# Design review: a nanobody against a GIY-YIG domain-containing protein

The nanobody covers a patch of helix, strand and loop on its target, a GIY-YIG domain-containing protein from the Patescibacteria group. Tyrosines and a leucine give this surface nonpolar character, while several lysines add positive charge.

Target sequence: MPRILTWSSLQLLESSIIDNLPQEAGVYRLSYKSADGPYYVFYVGQADNIRERLTQHLNGINTNPCVTTYIKNLKCYFVYTLIAESNLRKDIERTNYDHFKPKCNVQMPAGNFIDINYN

Starting nanobody sequence: QVQLVESGGGSAQPGGSLRLSCAVSGSTSGFNVLGWFRQAPGKQRELVARIFAGDGSTNYADSVKGRFTISRDNGWNTVYLQSNSLKPEDSAVYYCNVVTVEPDSPFPYNYWGQGTQVTVSS

This is the structural model for those sequences.
């Protein structure tokens, strides 16, 4: 039986939206909308402060070149779930990585597989 | 590979119009953004206009808003820039640009045309 997480709606990756996010710990996914219609996840992460981390990504600060190139060149979106407990965040991050196989995650995240909902 | 061929450049009087065209060929699954940039002598290349293929939304440089319109045909084979109310400061080489996401590459790729000259008399 999967662990039920509360994922946000899909939101445009822009400063006006990010500035309203809670300054709380969580797990997030970055995506772009393909020309053919579906959204593709290109990066998964977790942070002690999701507002701060998404702001860094938007501005290209402490962000790997692959993620920076997507955000600079494409219209990008995100979802998040608030998760206070650090080990659980690492497990969810790893599980997102295994599920979405995001192109920009250069290294496999630490953490263990856990059974979760993705929406 | 993706190939881009611009046409429709030339000379115009102030207040005149030109319609630039860009013929796009090659792999079609990754045409995520289509756009126009320009570069005047001694200046950096700057965005003029782009279309995001996923939702059809557009983005324009402030200097061209209300005067220039970007569009594309239904087949994604041609991108247009309708350039109205031209000014001498619009004189530049205009480059067509396409951004793609290829299945087996980690990065989006930018493809550029060879450019077409627009000259607006002063």
């Amino acid at each position: 039986m999967p662990r039920i997480l509360t994922w946000s709606s899909l939101q445009l990756l822009e400063s006006s939206i990010i500035d309203n996010l809670p300054q709380e710990a969580g797990v997030y996914r970055l995506s772009y909308k393909s020309a053919d219609g579906p959204y593709y996840v290109f990066y998964v992460g977790q942070a002690d402060n999701i507002r701060e981390r998404l702001t860094q990504h938007l501005n290209g600060i402490n962000t790997n070149p692959c993620v920076t190139t997507y955000i600079k060149n494409l219209k990008c979106y995100f979802v998040y779930t608030l998760i206070a407990e650090s080990n659980l965040r690492k497990d969810i991050e790893r599980t997102n990585y295994d599920h979405f196989k995001p192109k920009c995650n250069v290294q496999m995240p630490a953490g263990n597989f856990i059974d979760i909902n993705y929406n | 590979q993706v190939q881009l061929v611009e046409s429709g450049g030339g000379s115009a009087q102030p207040g005149g119009s030109l319609r630039l065209s860009c013929a796009v060929s090659g792999s079609t699954s990754g045409f995520n953004v289509l756009g126009w940039f320009r570069q005047a002598p001694g200046k950096q290349r700057e965005l003029v206009a782009r279309i995001f293929a996923g939702d059809g939304s557009t983005n324009y440089a402030d200097s061209v808003k209300g005067r220039f319109t970007i569009s594309r045909d239904n087949g994604w084979n041609t991108v247009y820039l309708q350039s109205n109310s031209l000014k001498p400061e619009d004189s530049a080489v205009y480059y067509c640009n396409v951004v793609t996401v290829e299945p087996d590459s980690p990065f989006p790729y930018n493809y550029w045309g060879q450019g077409t000259q627009v000259t607006v008399s002063s």

Residues are numbered sequentially along each chain, not by an antibody scheme. Every structure and binding outcome described here comes from computational prediction, and none has been measured.

In the starting model, the binder's CDR1 rests against target L74, and CDR2 meets target A35 and K75. CDR3 lies along the target helix bearing C66, T69, Y70 and N73, and also reaches target Y32, L74 and K103. Each mutant is made from the incumbent, the best design up to that point, and is compared with it.

## CDR2 and the neighbouring target lysines

S57H replaces a binder serine that hydrogen-bonds to target K75. The mutant is predicted to bind more weakly, and the starting design remains the incumbent. Histidine lies against the lysine without forming the hydrogen bond, which suggests that simple contact is a poor exchange for a small, well-placed hydroxyl.

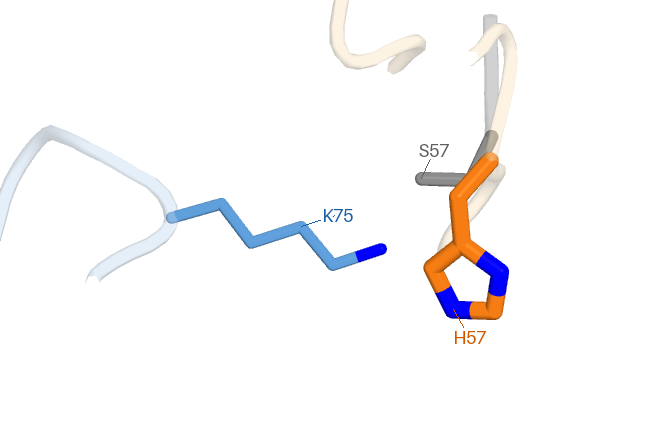
S57H beside target K75, with the old side chain in gray, the new one in orange and the target in blue. Each close-up shows one of several predicted models, with close polar atoms joined by dashes; the text goes by what most predictions agree on, which may be fewer bonds.

G54Q adds a side chain where the binder's glycine only grazes target K33 and S34. This substitution is predicted to destabilize the complex greatly and is not kept. Glutamine settles against target K33, but binder A53 loses its contact with target A35. Making room for the side chain probably shifts this part of the loop.

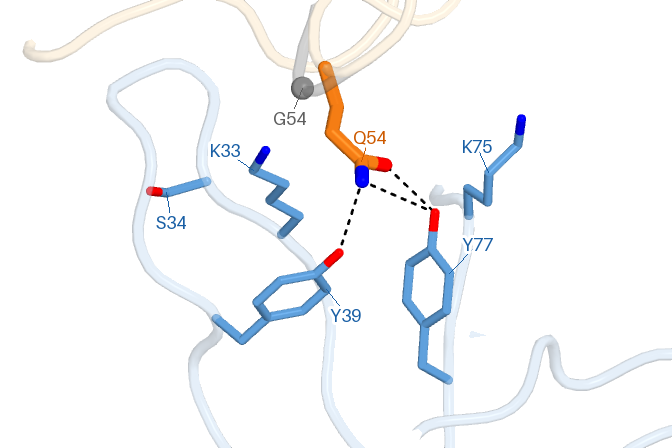
G54Q among target K33, S34, Y39, K75 and Y77.

G54Y puts an aromatic ring on the same glycine, at the fringe of target K33 and S34. Much weaker binding is predicted, so glycine stays. Tyrosine contacts target K33, and binder R50 gains a hydrogen bond to the backbone of target K72, yet binder A53 again parts from target A35. That such different side chains share this loss suggests the loop depends on glycine's small size or backbone freedom.

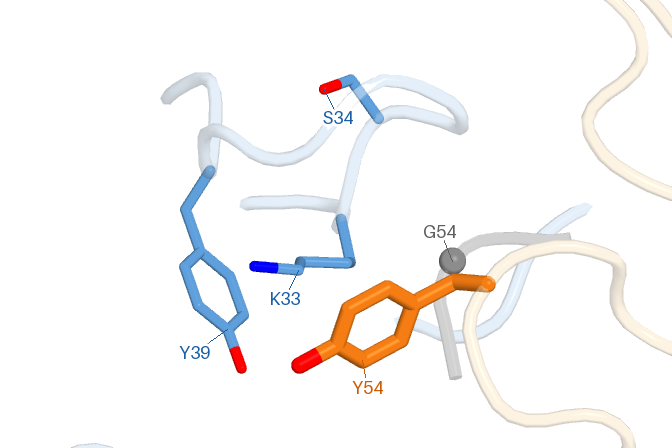
G54Y with target K33, S34 and Y39.

R50G removes a binder arginine that has only marginal contact with target K72. The mutant is predicted to bind far more weakly and is set aside. Glycine makes no lasting contact with the target, and binder P108 gains one with target N73. These changes do not explain so large a penalty, although the arginine may help support the binding loops.

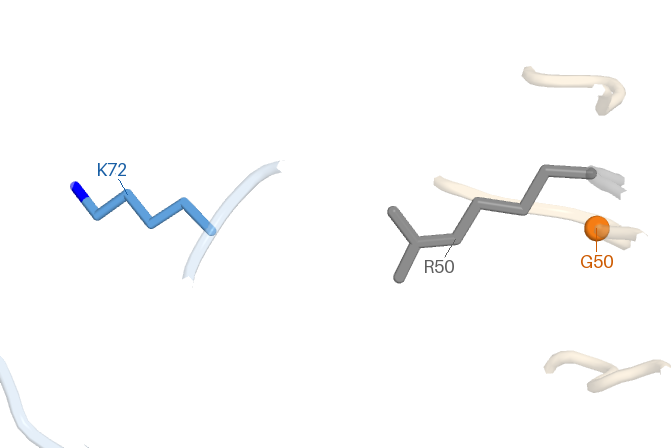
R50G near target K72.

## CDR3 and CDR1 at the target's loops and strands

S105R changes a CDR3 serine whose backbone hydrogen-bonds to target K103. The substitution is predicted to stabilize the complex, and this mutant becomes the incumbent. Arginine keeps the same backbone bond and adds no target contact, so the contacts leave the gain unexplained.

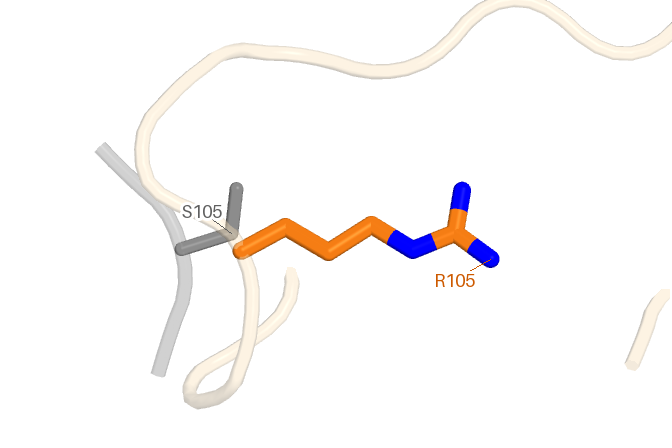
S105R, with no target residue close enough to be drawn.

N32S shortens a CDR1 asparagine that, in the incumbent, hydrogen-bonds to the backbone of target K33 and leans on target L74. Predicted binding weakens, and asparagine is retained. Serine preserves the hydrogen bond but no longer reaches the leucine, and the backbone of binder G54 loses its bond to target K33. Binder F31 gains a backbone-to-backbone bond with target A35, and binder P108 meets target N73, but these apparently do not compensate. Asparagine seems to have the length to serve both polar and packing roles.

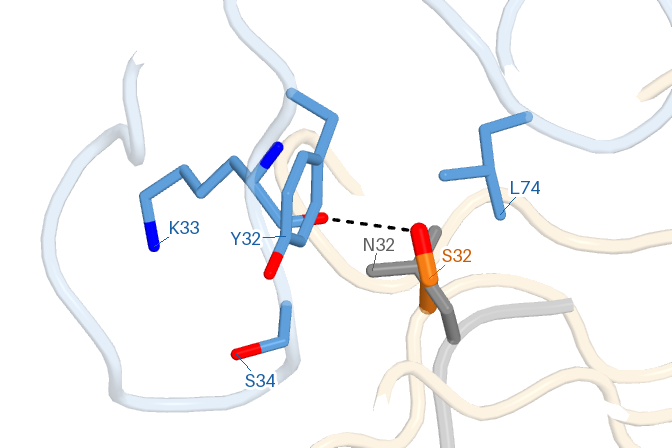
N32S with target Y32, K33, S34 and L74.

V101T swaps a methyl for a hydroxyl on a CDR3 valine nestled among target Y32, Y70 and L74. A large destabilization of the complex is predicted, leaving the incumbent in place. Threonine still touches target Y32 and even hydrogen-bonds to it, but loses target Y70 and L74. Since the side chains are nearly the same shape, polarity is the likely cause: a hydroxyl gives up water to enter a nonpolar site, and the new bond may not repay that cost.

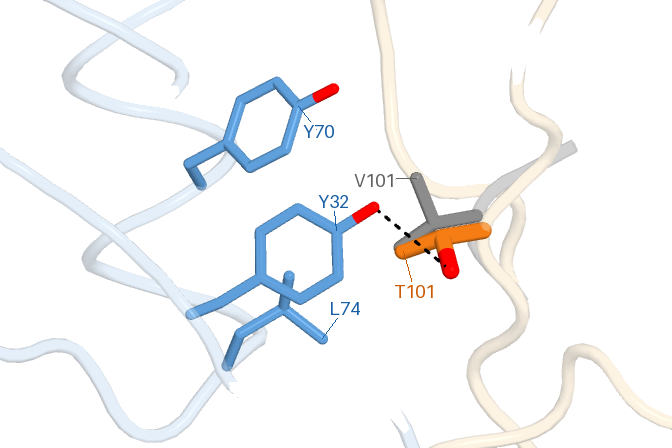
V101T among target Y32, Y70 and L74.

## CDR3 along the target helix

F107V trims a binder phenylalanine that rests on target C66. This mutant is predicted to bind more tightly and takes over as the incumbent, now S105R+F107V. Valine contacts both target C66 and T69, and the backbone of binder P103 gains a hydrogen bond to target K103, while binder P108 loses touch with target T69. The smaller side chain may let the loop seat more comfortably against the helix.

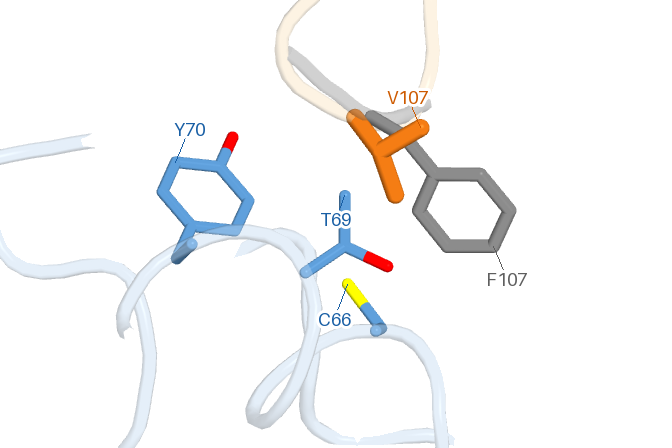
F107V against target C66, T69 and Y70.

P108L replaces the adjacent binder proline, which sits against target Y70 and L74. The complex is predicted to be far less stable, so proline stays. Leucine touches target T69, N73 and L74, while binder V101 gains target Y70 and binder P103 gains target Y40. However, the backbones of binder E102, P103 and R105 all lose their hydrogen bonds to target K103. Proline's ring probably shapes the loop as well as providing a nonpolar surface.

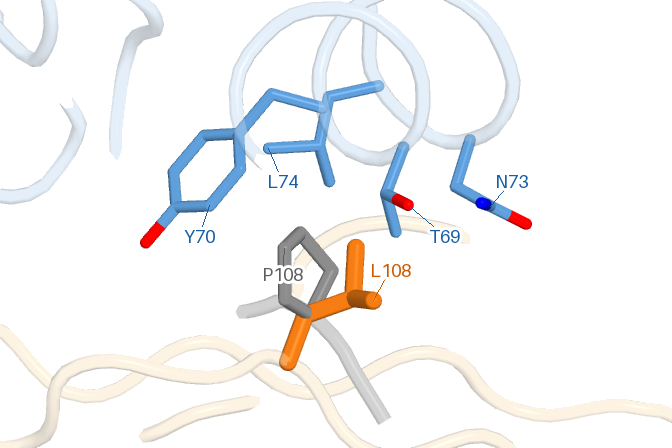
P108L with target T69, Y70, N73 and L74.

## The CDR3 loop beside target K103

R105G strips the side chain from the binder arginine whose backbone bonds to target K103. Tighter binding is predicted, and the incumbent becomes S105G+F107V relative to the start. Glycine keeps that bond while the surrounding contacts rearrange. Binder V101 and V107 gain target Y70, and binder P103 gains target Y40. In exchange, binder E102 and P103 lose their backbone bonds to target K103, and binder V107 leaves target C66. Glycine's flexibility plausibly lets the loop settle onto the tyrosines.

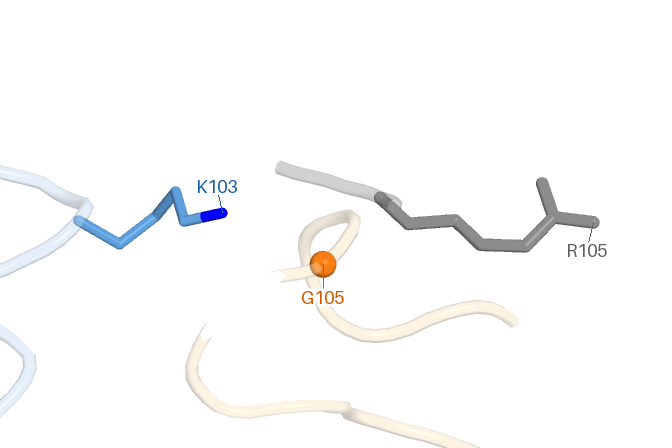
R105G beside target K103.

G105T places a branched side chain on that glycine, which holds target K103 through its backbone. The substitution is predicted to destabilize the complex and is dropped. Threonine retains the bond but reverses the rearrangement: the backbone bonds from binder E102 and P103 return, as does the contact with target C66, while the newly gained contacts with target Y70 and Y40 disappear. This supports the inference that the tyrosine packing is worth more here than the extra backbone bonds.

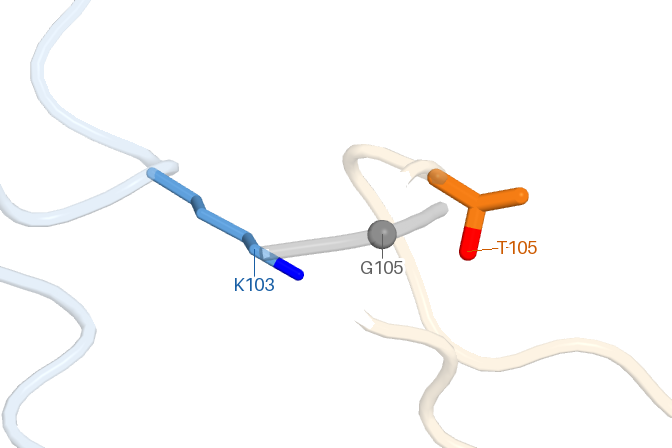
G105T beside target K103.

## Polar side chains in CDR2 and CDR3

S57T adds a methyl group to the binder serine that hydrogen-bonds to target K75. Predicted binding is essentially unchanged, and the incumbent keeps serine. Threonine makes the same bond. Taken with the histidine mutant, this points to the small hydroxyl-bearing side chain as the useful feature.

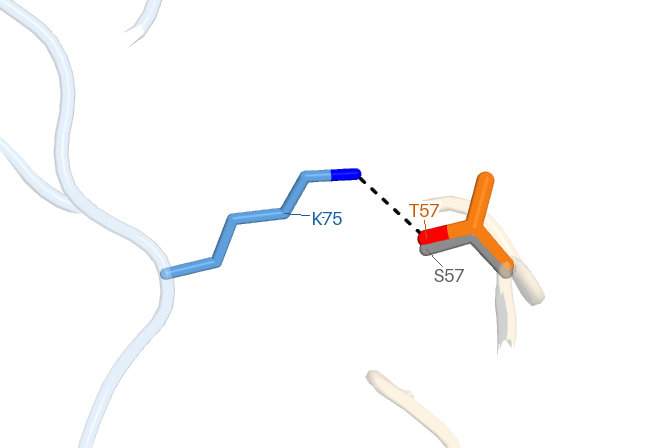
S57T beside target K75.

E102R reverses the charge of a CDR3 glutamate that only brushes target Y32. The mutant is predicted to bind about as well as the incumbent and does not replace it. Arginine is just as loosely associated with the tyrosine, so side-chain charge appears to matter little at this position, despite the target's many lysines.

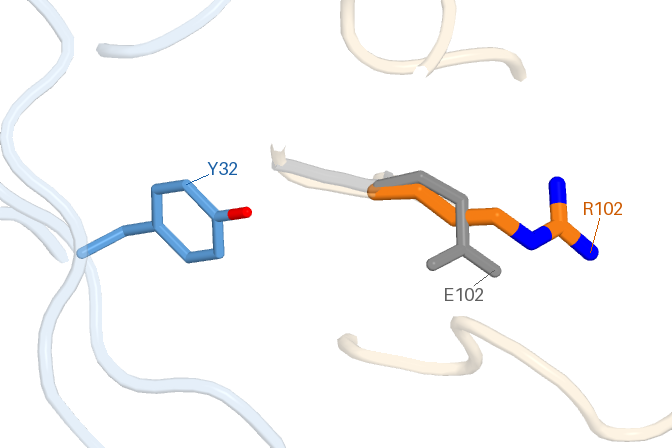
E102R near target Y32.

## CDR3 between target K103 and Y70

G105F introduces a large ring at the binder glycine whose backbone bonds to target K103. The prediction is for weaker binding, and glycine is kept. Phenylalanine finds no stable contact with the target, so that bond is lost. Binder V101 and V107 also come away from target Y70, although the backbone of binder P106 gains a hydrogen bond to it. As with threonine, a side chain here seems to disfavor the loop shape that glycine allows.

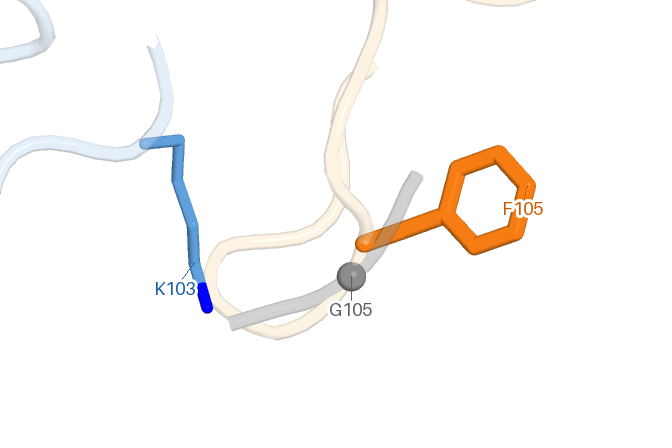
G105F near target K103.

V107A shrinks the binder valine lying against target T69 and Y70. The predicted stability of the complex holds roughly level, and valine remains in the incumbent. Alanine only skims those residues, which implies that close packing by this side chain contributes little. The earlier gain from valine may therefore owe more to removing phenylalanine's bulk.

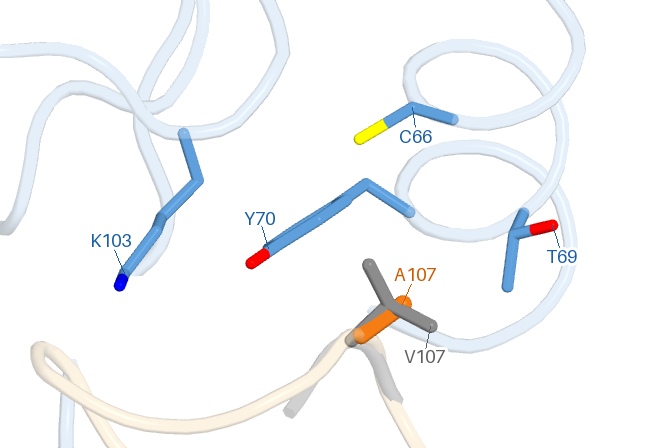
V107A with target C66, T69, Y70 and K103.

## CDR1 and CDR2 around target A35

F31Y adds a hydroxyl to a CDR1 phenylalanine in glancing contact with target A35. No appreciable change in binding is predicted, and the incumbent stands. Tyrosine's contact is equally slight, consistent with a peripheral position where the hydroxyl finds no partner on the target.

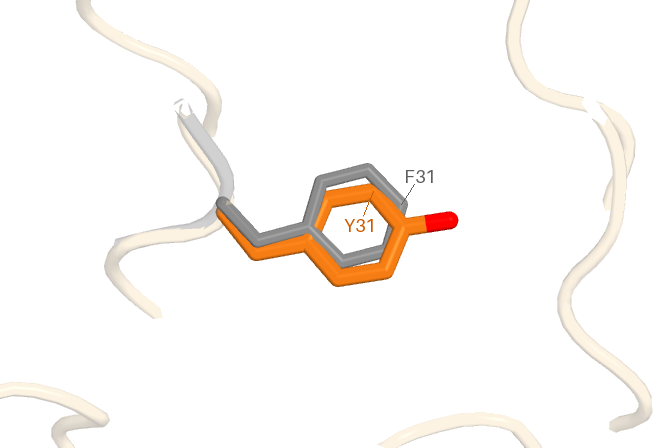
F31Y, with no target residue near enough to be drawn.

A53P replaces the CDR2 alanine that sits against target A35. This mutant is predicted to bind much more weakly and is not carried forward. Proline scarcely reaches target A35, and the backbone of neighbouring binder G54 loses its hydrogen bond to target K33. Proline's restricted backbone probably distorts the same segment that is sensitive to substitution at binder position 54.

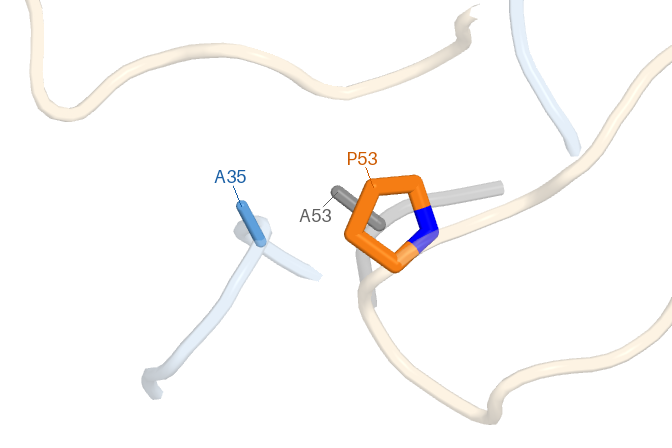
A53P beside target A35.

## The interface as a whole

The best design overall is the last incumbent, S105G+F107V. It is predicted to bind far more tightly than the starting nanobody, and its interface is modelled with confidence.

Final nanobody sequence: QVQLVESGGGSAQPGGSLRLSCAVSGSTSGFNVLGWFRQAPGKQRELVARIFAGDGSTNYADSVKGRFTISRDNGWNTVYLQSNSLKPEDSAVYYCNVVTVEPDGPVPYNYWGQGTQVTVSS

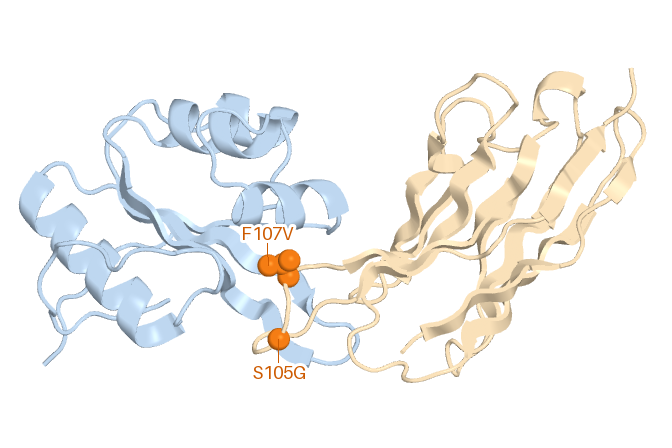
The final complex, with the target in pale blue, the binder in pale orange and the substitutions S105G+F107V as orange spheres.

The predictions favor a binder that covers target Y32, Y70 and L74 with compact nonpolar residues, especially binder V101 and P108. Binder N32 and V33 add to the cover on target L74, with the asparagine also bonding to the backbone of target K33. Glycine is the preferred residue among those tried at binder position 105, where it holds target K103 and appears to let CDR3 reach target Y40 and Y70. Binder position 107 suits a small nonpolar side chain, either valine or alanine.

In CDR2, the models favor keeping binder A53 and G54 close to target A35 and K33, serine or threonine at binder position 57 for target K75, and binder R50 despite its sparse contact. Binder F52 and D55 also engage target K75, through packing and a salt bridge, and binder N110 hydrogen-bonds to target N73, though no mutant tests these positions. Binder positions 31 and 102 tolerate the substitutions tried.

The predictions argue against a polar group at binder position 101, a shorter side chain at 32, bulk at 54 or 107, and changes likely to reshape the loops, such as adding proline at 53 or removing it at 108. On this surface, a new contact seldom appears to repay disturbing the fit of the residues around it.